Shaping a helical minibinder against KhpB

A methionine at the end of a helix, with a glycine and a tyrosine just beyond it, marks one edge of the site considered here. It belongs to KhpB, an RNA-binding protein from Borreliaceae, which was the target for a helical minibinder of 67 residues.

Target sequence: MSYEFYGKTEQEAIKKAMRDLELKEGEFDVEILDKERVGFLFKKEMIKIRVSPHVKEVKKGGFEIKIGDEICDKILEFLKEMLIKMGYSVNLIIEPKEGGHIKISIETDSPNILIGREGKNLDSLQLLTNVYTSKLIGENGSFNRVVLDIGDYRERFKSRFINLAINSFHKVKRTRRSILLPSMNPFERRIIHTTLNRYSDIKTESEGDGNIKRIRVSYVRNNRFSNNNSRSYQKKDLGFKK

Starting binder: MSEEEEEKVKEKIRKLLEQAKELPDEERKKFFLKLISALEYLYKEEGLPEDVFEEIIEMLIEVVKNQ

The predicted pose of the binder on its target:
Amino acid sequence: MSYEFYGKTEQEAIKKAMRDLELKEGEFDVEILDKERVGFLFKKEMIKIRVSPHVKEVKKGGFEIKIGDEICDKILEFLKEMLIKMGYSVNLIIEPKEGGHIKISIETDSPNILIGREGKNLDSLQLLTNVYTSKLIGENGSFNRVVLDIGDYRERFKSRFINLAINSFHKVKRTRRSILLPSMNPFERRIIHTTLNRYSDIKTESEGDGNIKRIRVSYVRNNRFSNNNSRSYQKKDLGFKK
Amino acid sequence: MSEEEEEKVKEKIRKLLEQAKELPDEERKKFFLKLISALEYLYKEEGLPEDVFEEIIEMLIEVVKNQ
């Protein structure tokens, strides 16, 4: 589960997130999004962030699934029984994941099939598992997310998109011409945006209709929407000029 | 999504599950993975309502358990 926060600065938005979600440093991932205009009568440009807690979402009145719990055993039994009845040889290994989430590693004779093209089958099995878990906990249950993995696929997959982003950055910097990346789902596009948002001379925009869109990576010589550099210096300089 | 569109999706899923019974074992197990992936797409990308998605997942689970 992720949450969005606004602030005049990144640090202010992060402080709001930490306070409202009762998180400490290192208990969450932060994605810094572009500025948005927010406000009822007078819209202001604010920095938007997306916070993904490592800590269980259940701290907000939800249910925490722990290794050894009866619910955890039911999840494992469900997933294993389903995969075996679908005709796959599997063994499941459960691990705690940092932030209180649960990782289930699937050992199987059919890793490529269960992963599927671009991890689509693995992602779908993960969604199915979390929907089953939701039904076990009940109508109003919020719970720590179950993550499925086969081998180190999740890390290799993320690394491929990070490398795609870095390579596109280098090509755009060299050629000064935009590049249109392949069609991607919102999660894949987020990896690209997050990887490249640290560079002030690069702009990334999603193009297309629907949820399967392409990202255009463009060179922007005078665009300074990087949140790392200019704002901190300008704030300090403005203070001295008074 | 309209109620009419929801019922068309449910009926198509029922027909696909009946067709799966006639498949050889190797094709059937790949078919179930494809069906799960298609349901995820409908839920996340086409706005299939959560209650309809859950109902279809229950149908799928029932078919898988009864094999």

All structures here were modeled, so every effect on binding is a prediction and not a measurement. Each variant was built on the working design, the best up to that point, and compared with it. The starting binder filled that role first, although it had no reliable placement on the target.

F53R, in the binder's third helix, had a negative predicted outlook for binding. Neither version settled into a dependable pose, so no contact explained the result. Replacing an aromatic ring with a charged group may have disturbed a surface that needed to be hydrophobic.

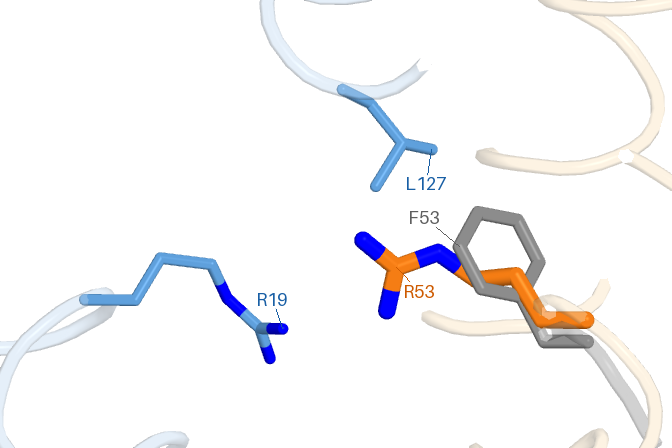
F53R near target R19 and L127, with the old binder laid onto the new pose, the old side chain gray, the new one orange and target residues blue. Throughout, dashed lines are the polar contacts of just the one model drawn; a bond that most other predictions lack is treated as absent in the text.

I61V, further along that helix, was a probable wash in the models. Valine kept the branched, nonpolar character of isoleucine with one carbon fewer, but the pose stayed uncertain and the working design stood.

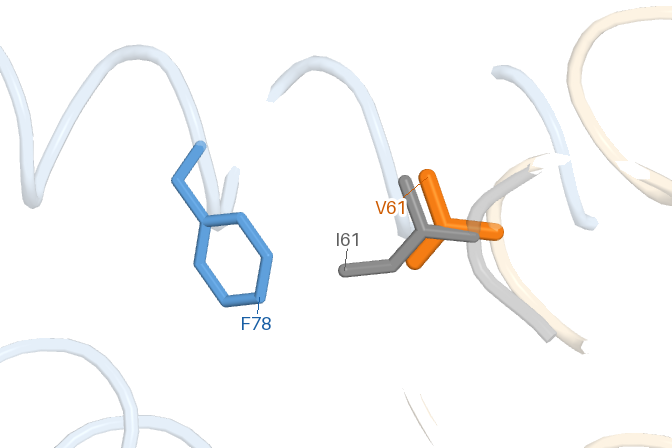
I61V beside target F78, with the old binder overlaid on the new pose.

L33Y, in the second helix, was predicted to make the binder inferior to the working design. Tyrosine brought a larger, stiffer side chain and a hydroxyl. Without a trustworthy pose, I could not tell whether bulk or polarity was the difficulty.

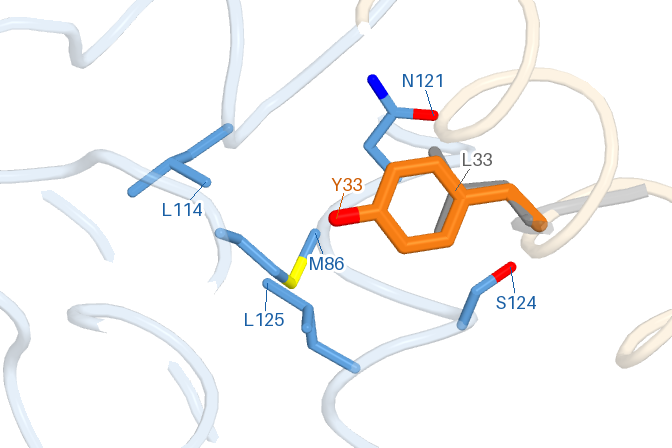
L33Y among target M86, L114, N121, S124 and L125, with the old binder superimposed.

I57D, in the third helix, was computed to be unfavorable. The binder's placement remained unresolved, but aspartate is costly to bury and a poor helix former, and either property could have mattered.

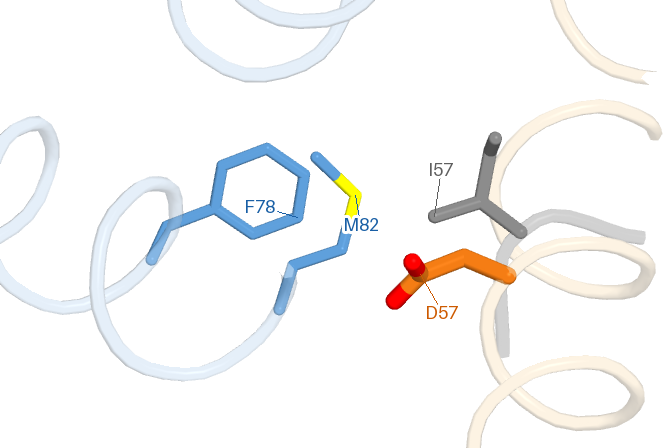
I57D near target F78 and M82, with the old binder superimposed.

Following F32M/I36V, both in the second helix, the complex was predicted to be less stable. The pair traded a rigid ring for a flexible chain and shortened a neighbor one turn away. A loss of hydrophobic bulk was a plausible cause, though there were no dependable contacts to check it against.

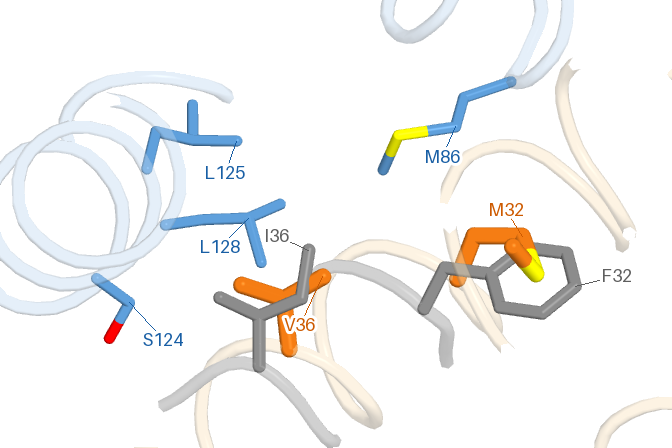
F32M/I36V with target M86, S124, L125 and L128.

F53N registered as a loss for modeled complex formation, again without a settled pose. A neutral amide had now fared poorly where arginine had, suggesting that this third-helix position disliked polarity, charged or not.

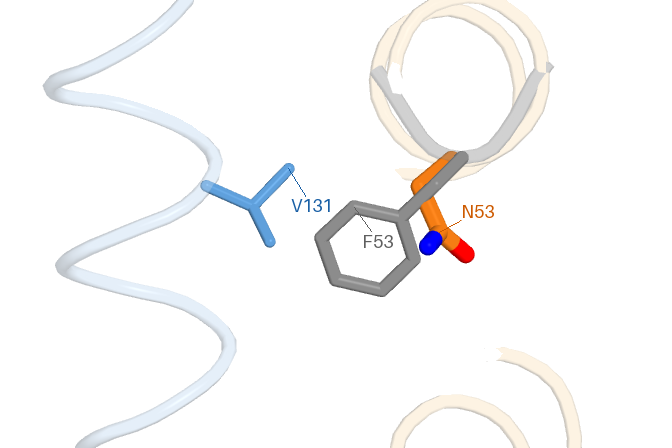
F53N beside target V131, with the old binder overlaid on the new pose.

For K29V/K65Q, the predicted outlook was neutral. Removing a positive charge from each of the second and third helices left the placement as uncertain as before, and the pair was not kept.

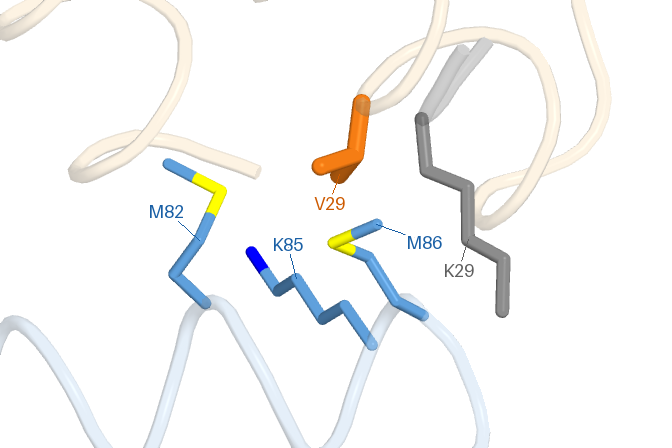
K29V near target M82, K85 and M86, with the old binder superimposed.

Y43A/E45Q was a probable impairment to modeled binding. It removed an aromatic ring and a negative charge late in the second helix. With no credible pose on either side, the contacts could not apportion the cost.

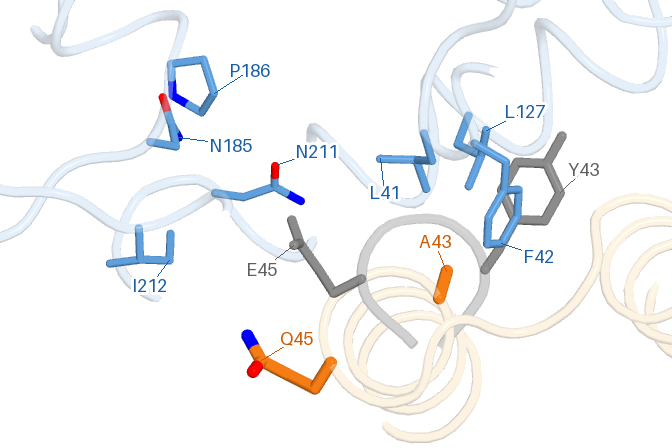
Y43A/E45Q with target L41, F42, L127, N185, P186, N211 and I212.

I36V/E45Q left the binder on par with the working design in predicted binding, and still without a firm placement. Both second-helix changes had appeared in poorer pairs, so their tolerance together cast suspicion on their former partners, F32M and Y43A, although neither of those was tested alone.

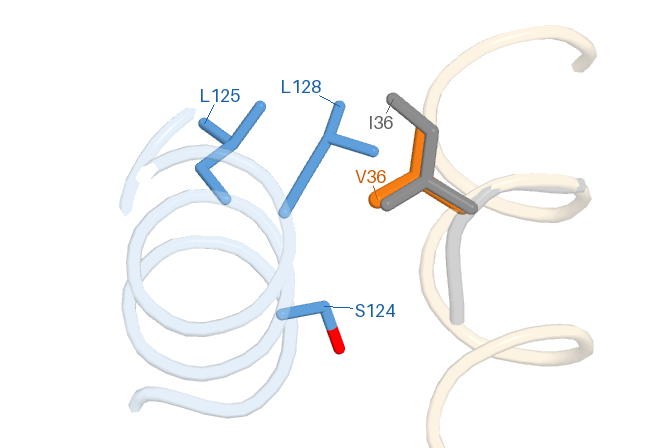
I36V near target S124, L125 and L128, with the old binder superimposed.

K30L/E54Q was computed to be favorable and became the working design. A pose could now be read, with L30 in the second helix just grazing target Y88 and I113, and Q54 in the third resting against target V131. Shedding charge next to these nonpolar side chains may have eased their approach, but neither change could be credited separately.

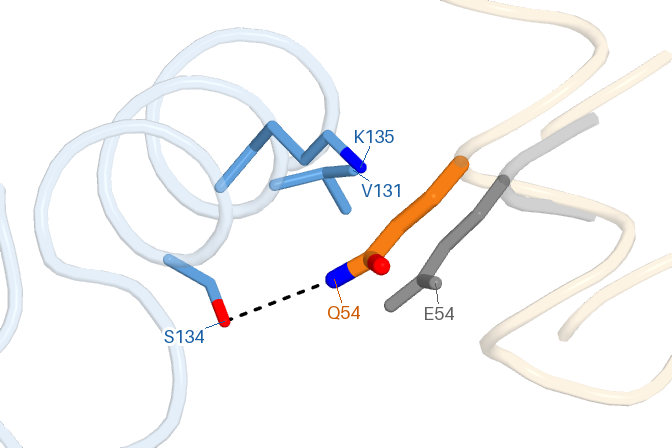
E54Q with target V131, S134 and K135.

Following F32T/S37P, the predicted complex was far less stable. In the working design's second helix, F32 had leaned against target M86, and S37 had hydrogen-bonded to target N121. The variant had no reliable pose at all. Threonine offered much less nonpolar surface, while proline removed the hydroxyl and probably distorted the helix, so either could have done the damage.

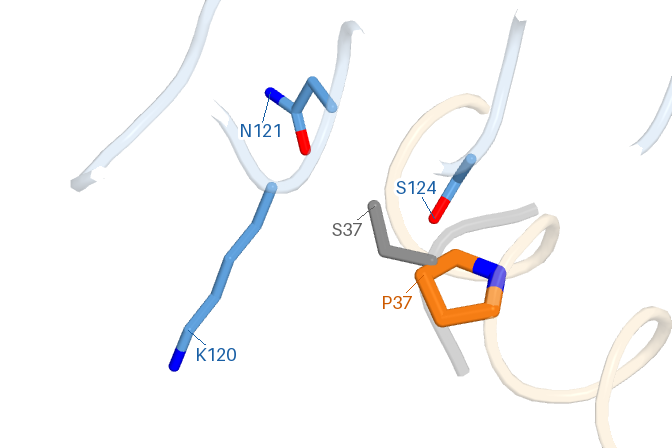
S37P with target K120, N121 and S124.

F53L brought a large predicted gain in complex formation and was carried forward. The phenylalanine had touched target L127 and V131, whereas leucine touched only V131. Elsewhere, binder E40 and E50 gained hydrogen bonds to target S124 and S134, respectively, and binder Q54 met target K135. In exchange, the binder gave up the L33 contact with target L125, the E58 salt bridge to target K135 and the K65 backbone hydrogen bond to target K85.

I inferred that the smaller side chain let the helices seat differently. Since arginine and asparagine had both done worse in the starting binder, the position seemed to want a compact residue that remained hydrophobic.

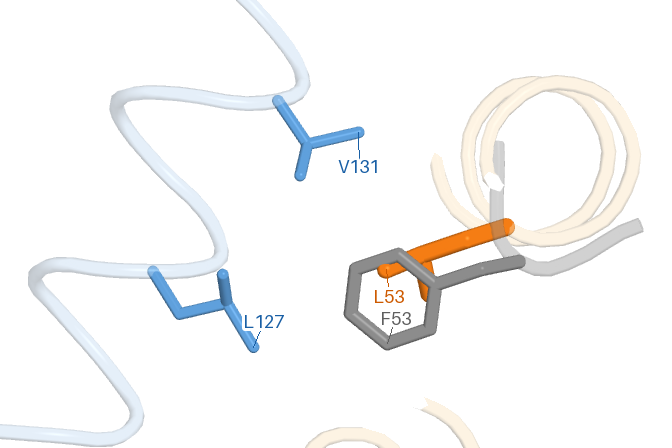
F53L with target L127 and V131.

E40M/I57M had a negative predicted outlook. At binder position 40, methionine kept glutamate's contacts with target S124 and L127 and reached L128, but could not keep the hydrogen bond to S124. Binder I57 had nestled among target F78, L128, V131 and Y132, and M57 retained only L128. New contacts appeared at binder L33, K44 and V64, while others vanished at I36, E50 and E58. The lost hydrogen bonds and the poorer fit in that hydrophobic cluster were both plausible causes.

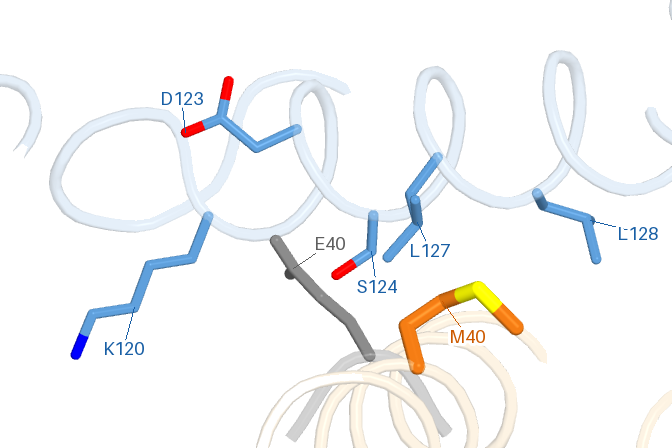
E40M with target K120, D123, S124, L127 and L128.

F32A/Q54E was a probable impairment, and a large one, in the models. Alanine still touched target M86, though with only a methyl group in place of a ring. Binder position 54, returned to glutamate, shifted from target K135 to V131 and formed no salt bridge with the lysine. The binder also lost the E50 hydrogen bond to target S134 and the I57 contact with target F78. Both the lost bulk and the restored charge could have contributed.

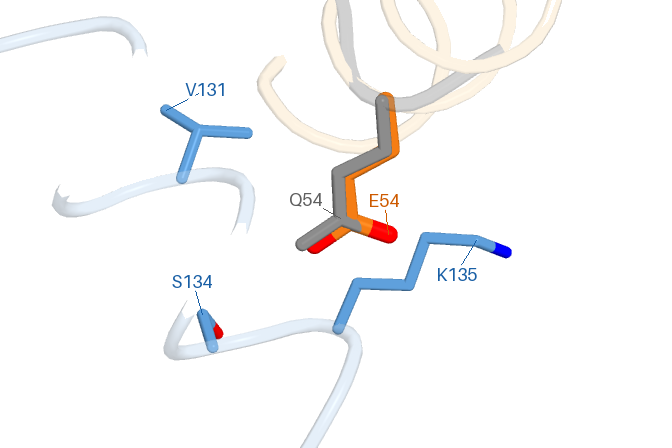
Q54E with target V131, S134 and K135.

Q54S/E58D was expected to bind on par with the working design and was not adopted. Both third-helix residues had simply lain against target K135. Now serine hydrogen-bonded to it and aspartate formed a salt bridge. Binder L33 and I61 picked up nonpolar contacts and L53 moved from target V131 to L127, but the hydrogen bonds to target S124 and S134 disappeared. The gains and losses apparently offset each other.

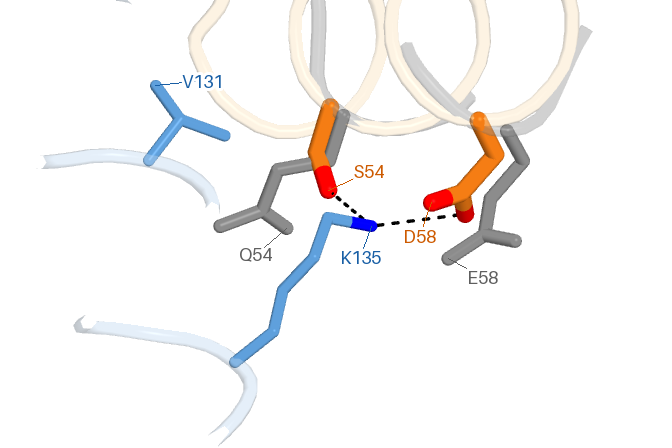
Q54S/E58D with target V131 and K135, the old binder overlaid on the new pose.

F32V/Q54M was computed to be strongly unfavorable. Valine preserved the contact with target M86, and methionine added target V131 to the K135 contact that glutamine had made, while binder E50 lost its hydrogen bond to target S134. These modest differences hardly explained so large a drop. Every variant that replaced F32 had fared worse, which suggested that the ring mattered, though a second change had always come with it.

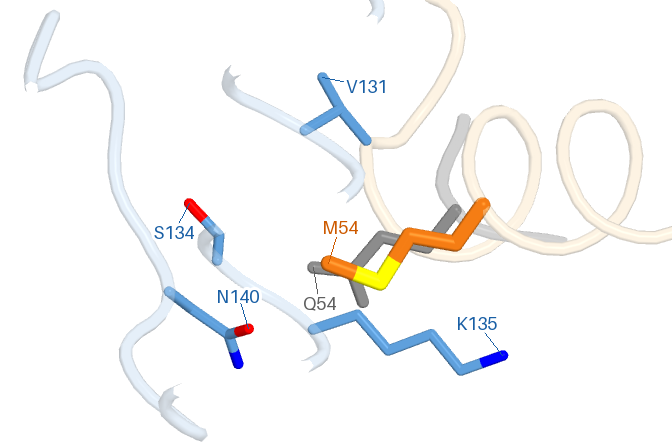
Q54M with target V131, S134, K135 and N140.

Following S37N, the complex was predicted to be more stable, and this variant became the working design. Serine in the second helix had hydrogen-bonded to target N121, and asparagine bonded to both N121 and S124. Its longer amide, able to donate and accept, presumably spanned this polar patch better. Nearby, binder R28 gained a hydrogen bond to the backbone of target K85 and a contact with M86, and binder F32 reached target M82. Binder L33, meanwhile, drew away from target M86, I113 and L114.

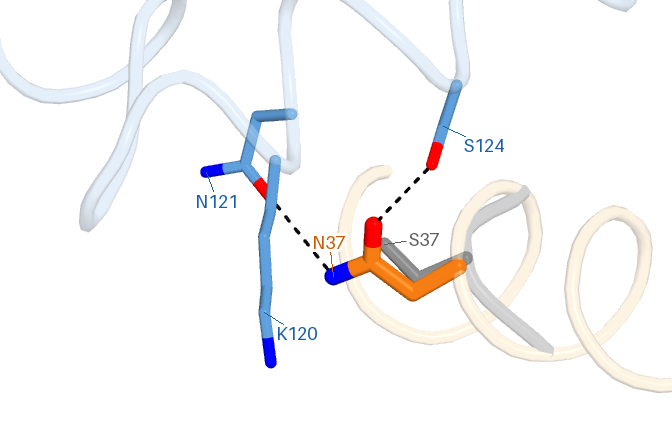
S37N with target K120, N121 and S124, the old binder overlaid on the new pose.

E45D made no appreciable difference to modeled complex formation and was not kept. The glutamate, late in the second helix, had no consistent partner on the target, and aspartate only brushed target G39 and F40. A salt bridge appeared between binder E40 and target K120 without any evident benefit.

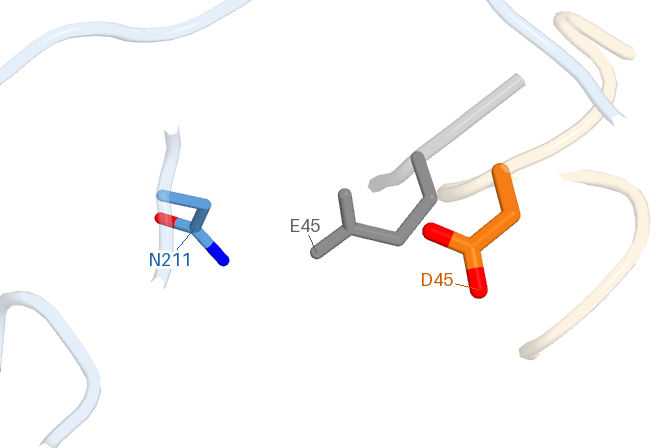
E45D with target N211.

The best design overall was therefore K30L/S37N/F53L/E54Q. It had a confidently modeled interface and was predicted to bind far better than the starting binder.

Final binder: MSEEEEEKVKEKIRKLLEQAKELPDEERKLFFLKLINALEYLYKEEGLPEDVLQEIIEMLIEVVKNQ

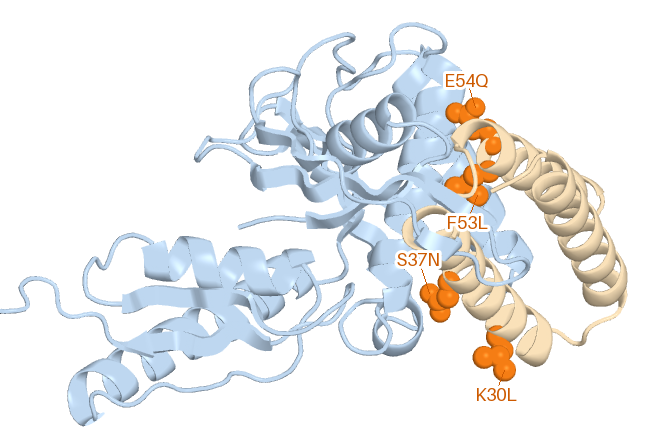
The whole final complex, with the target pale blue, the binder pale orange and the side chains that differ from the start as orange spheres.

The predictions favored a hydrophobic face built from the binder's second and third helices. F32 lay against target M82, L83, M86 and L125, and I57 against target F78, L128, V131 and Y132, so a large aromatic and a branched aliphatic residue seemed the best choices there. Binder I36, L39, Y43, L60, I61 and V64 filled out that face. The clearest preference was at position 53, where leucine suited target V131 better than phenylalanine did.

Around this core, the models favored well-placed hydrogen bonds. Asparagine at binder position 37 served target N121 and S124, glutamates at 40 and 50 served target S124 and S134, and binder R28 and K29 reached the target backbone at K85 and G87. At position 54, a neutral polar residue looked safest, with glutamine bonding to the backbone of target V131. L30 had arrived with that glutamine but made no notable contact in the final model, so its value remained open.

The predictions argued against polar residues at 53, aspartate at 57 and tyrosine at 33, all tested in the starting binder. Less directly, from paired changes, they also argued against shrinking F32, stripping Y43, placing methionines at 40 and 57, or putting proline in the second helix. New salt bridges to target K120 or K135 came with no net predicted gain, so the models gave more reason to refine the hydrophobic fit and its neighboring hydrogen bonds than to pursue those charges.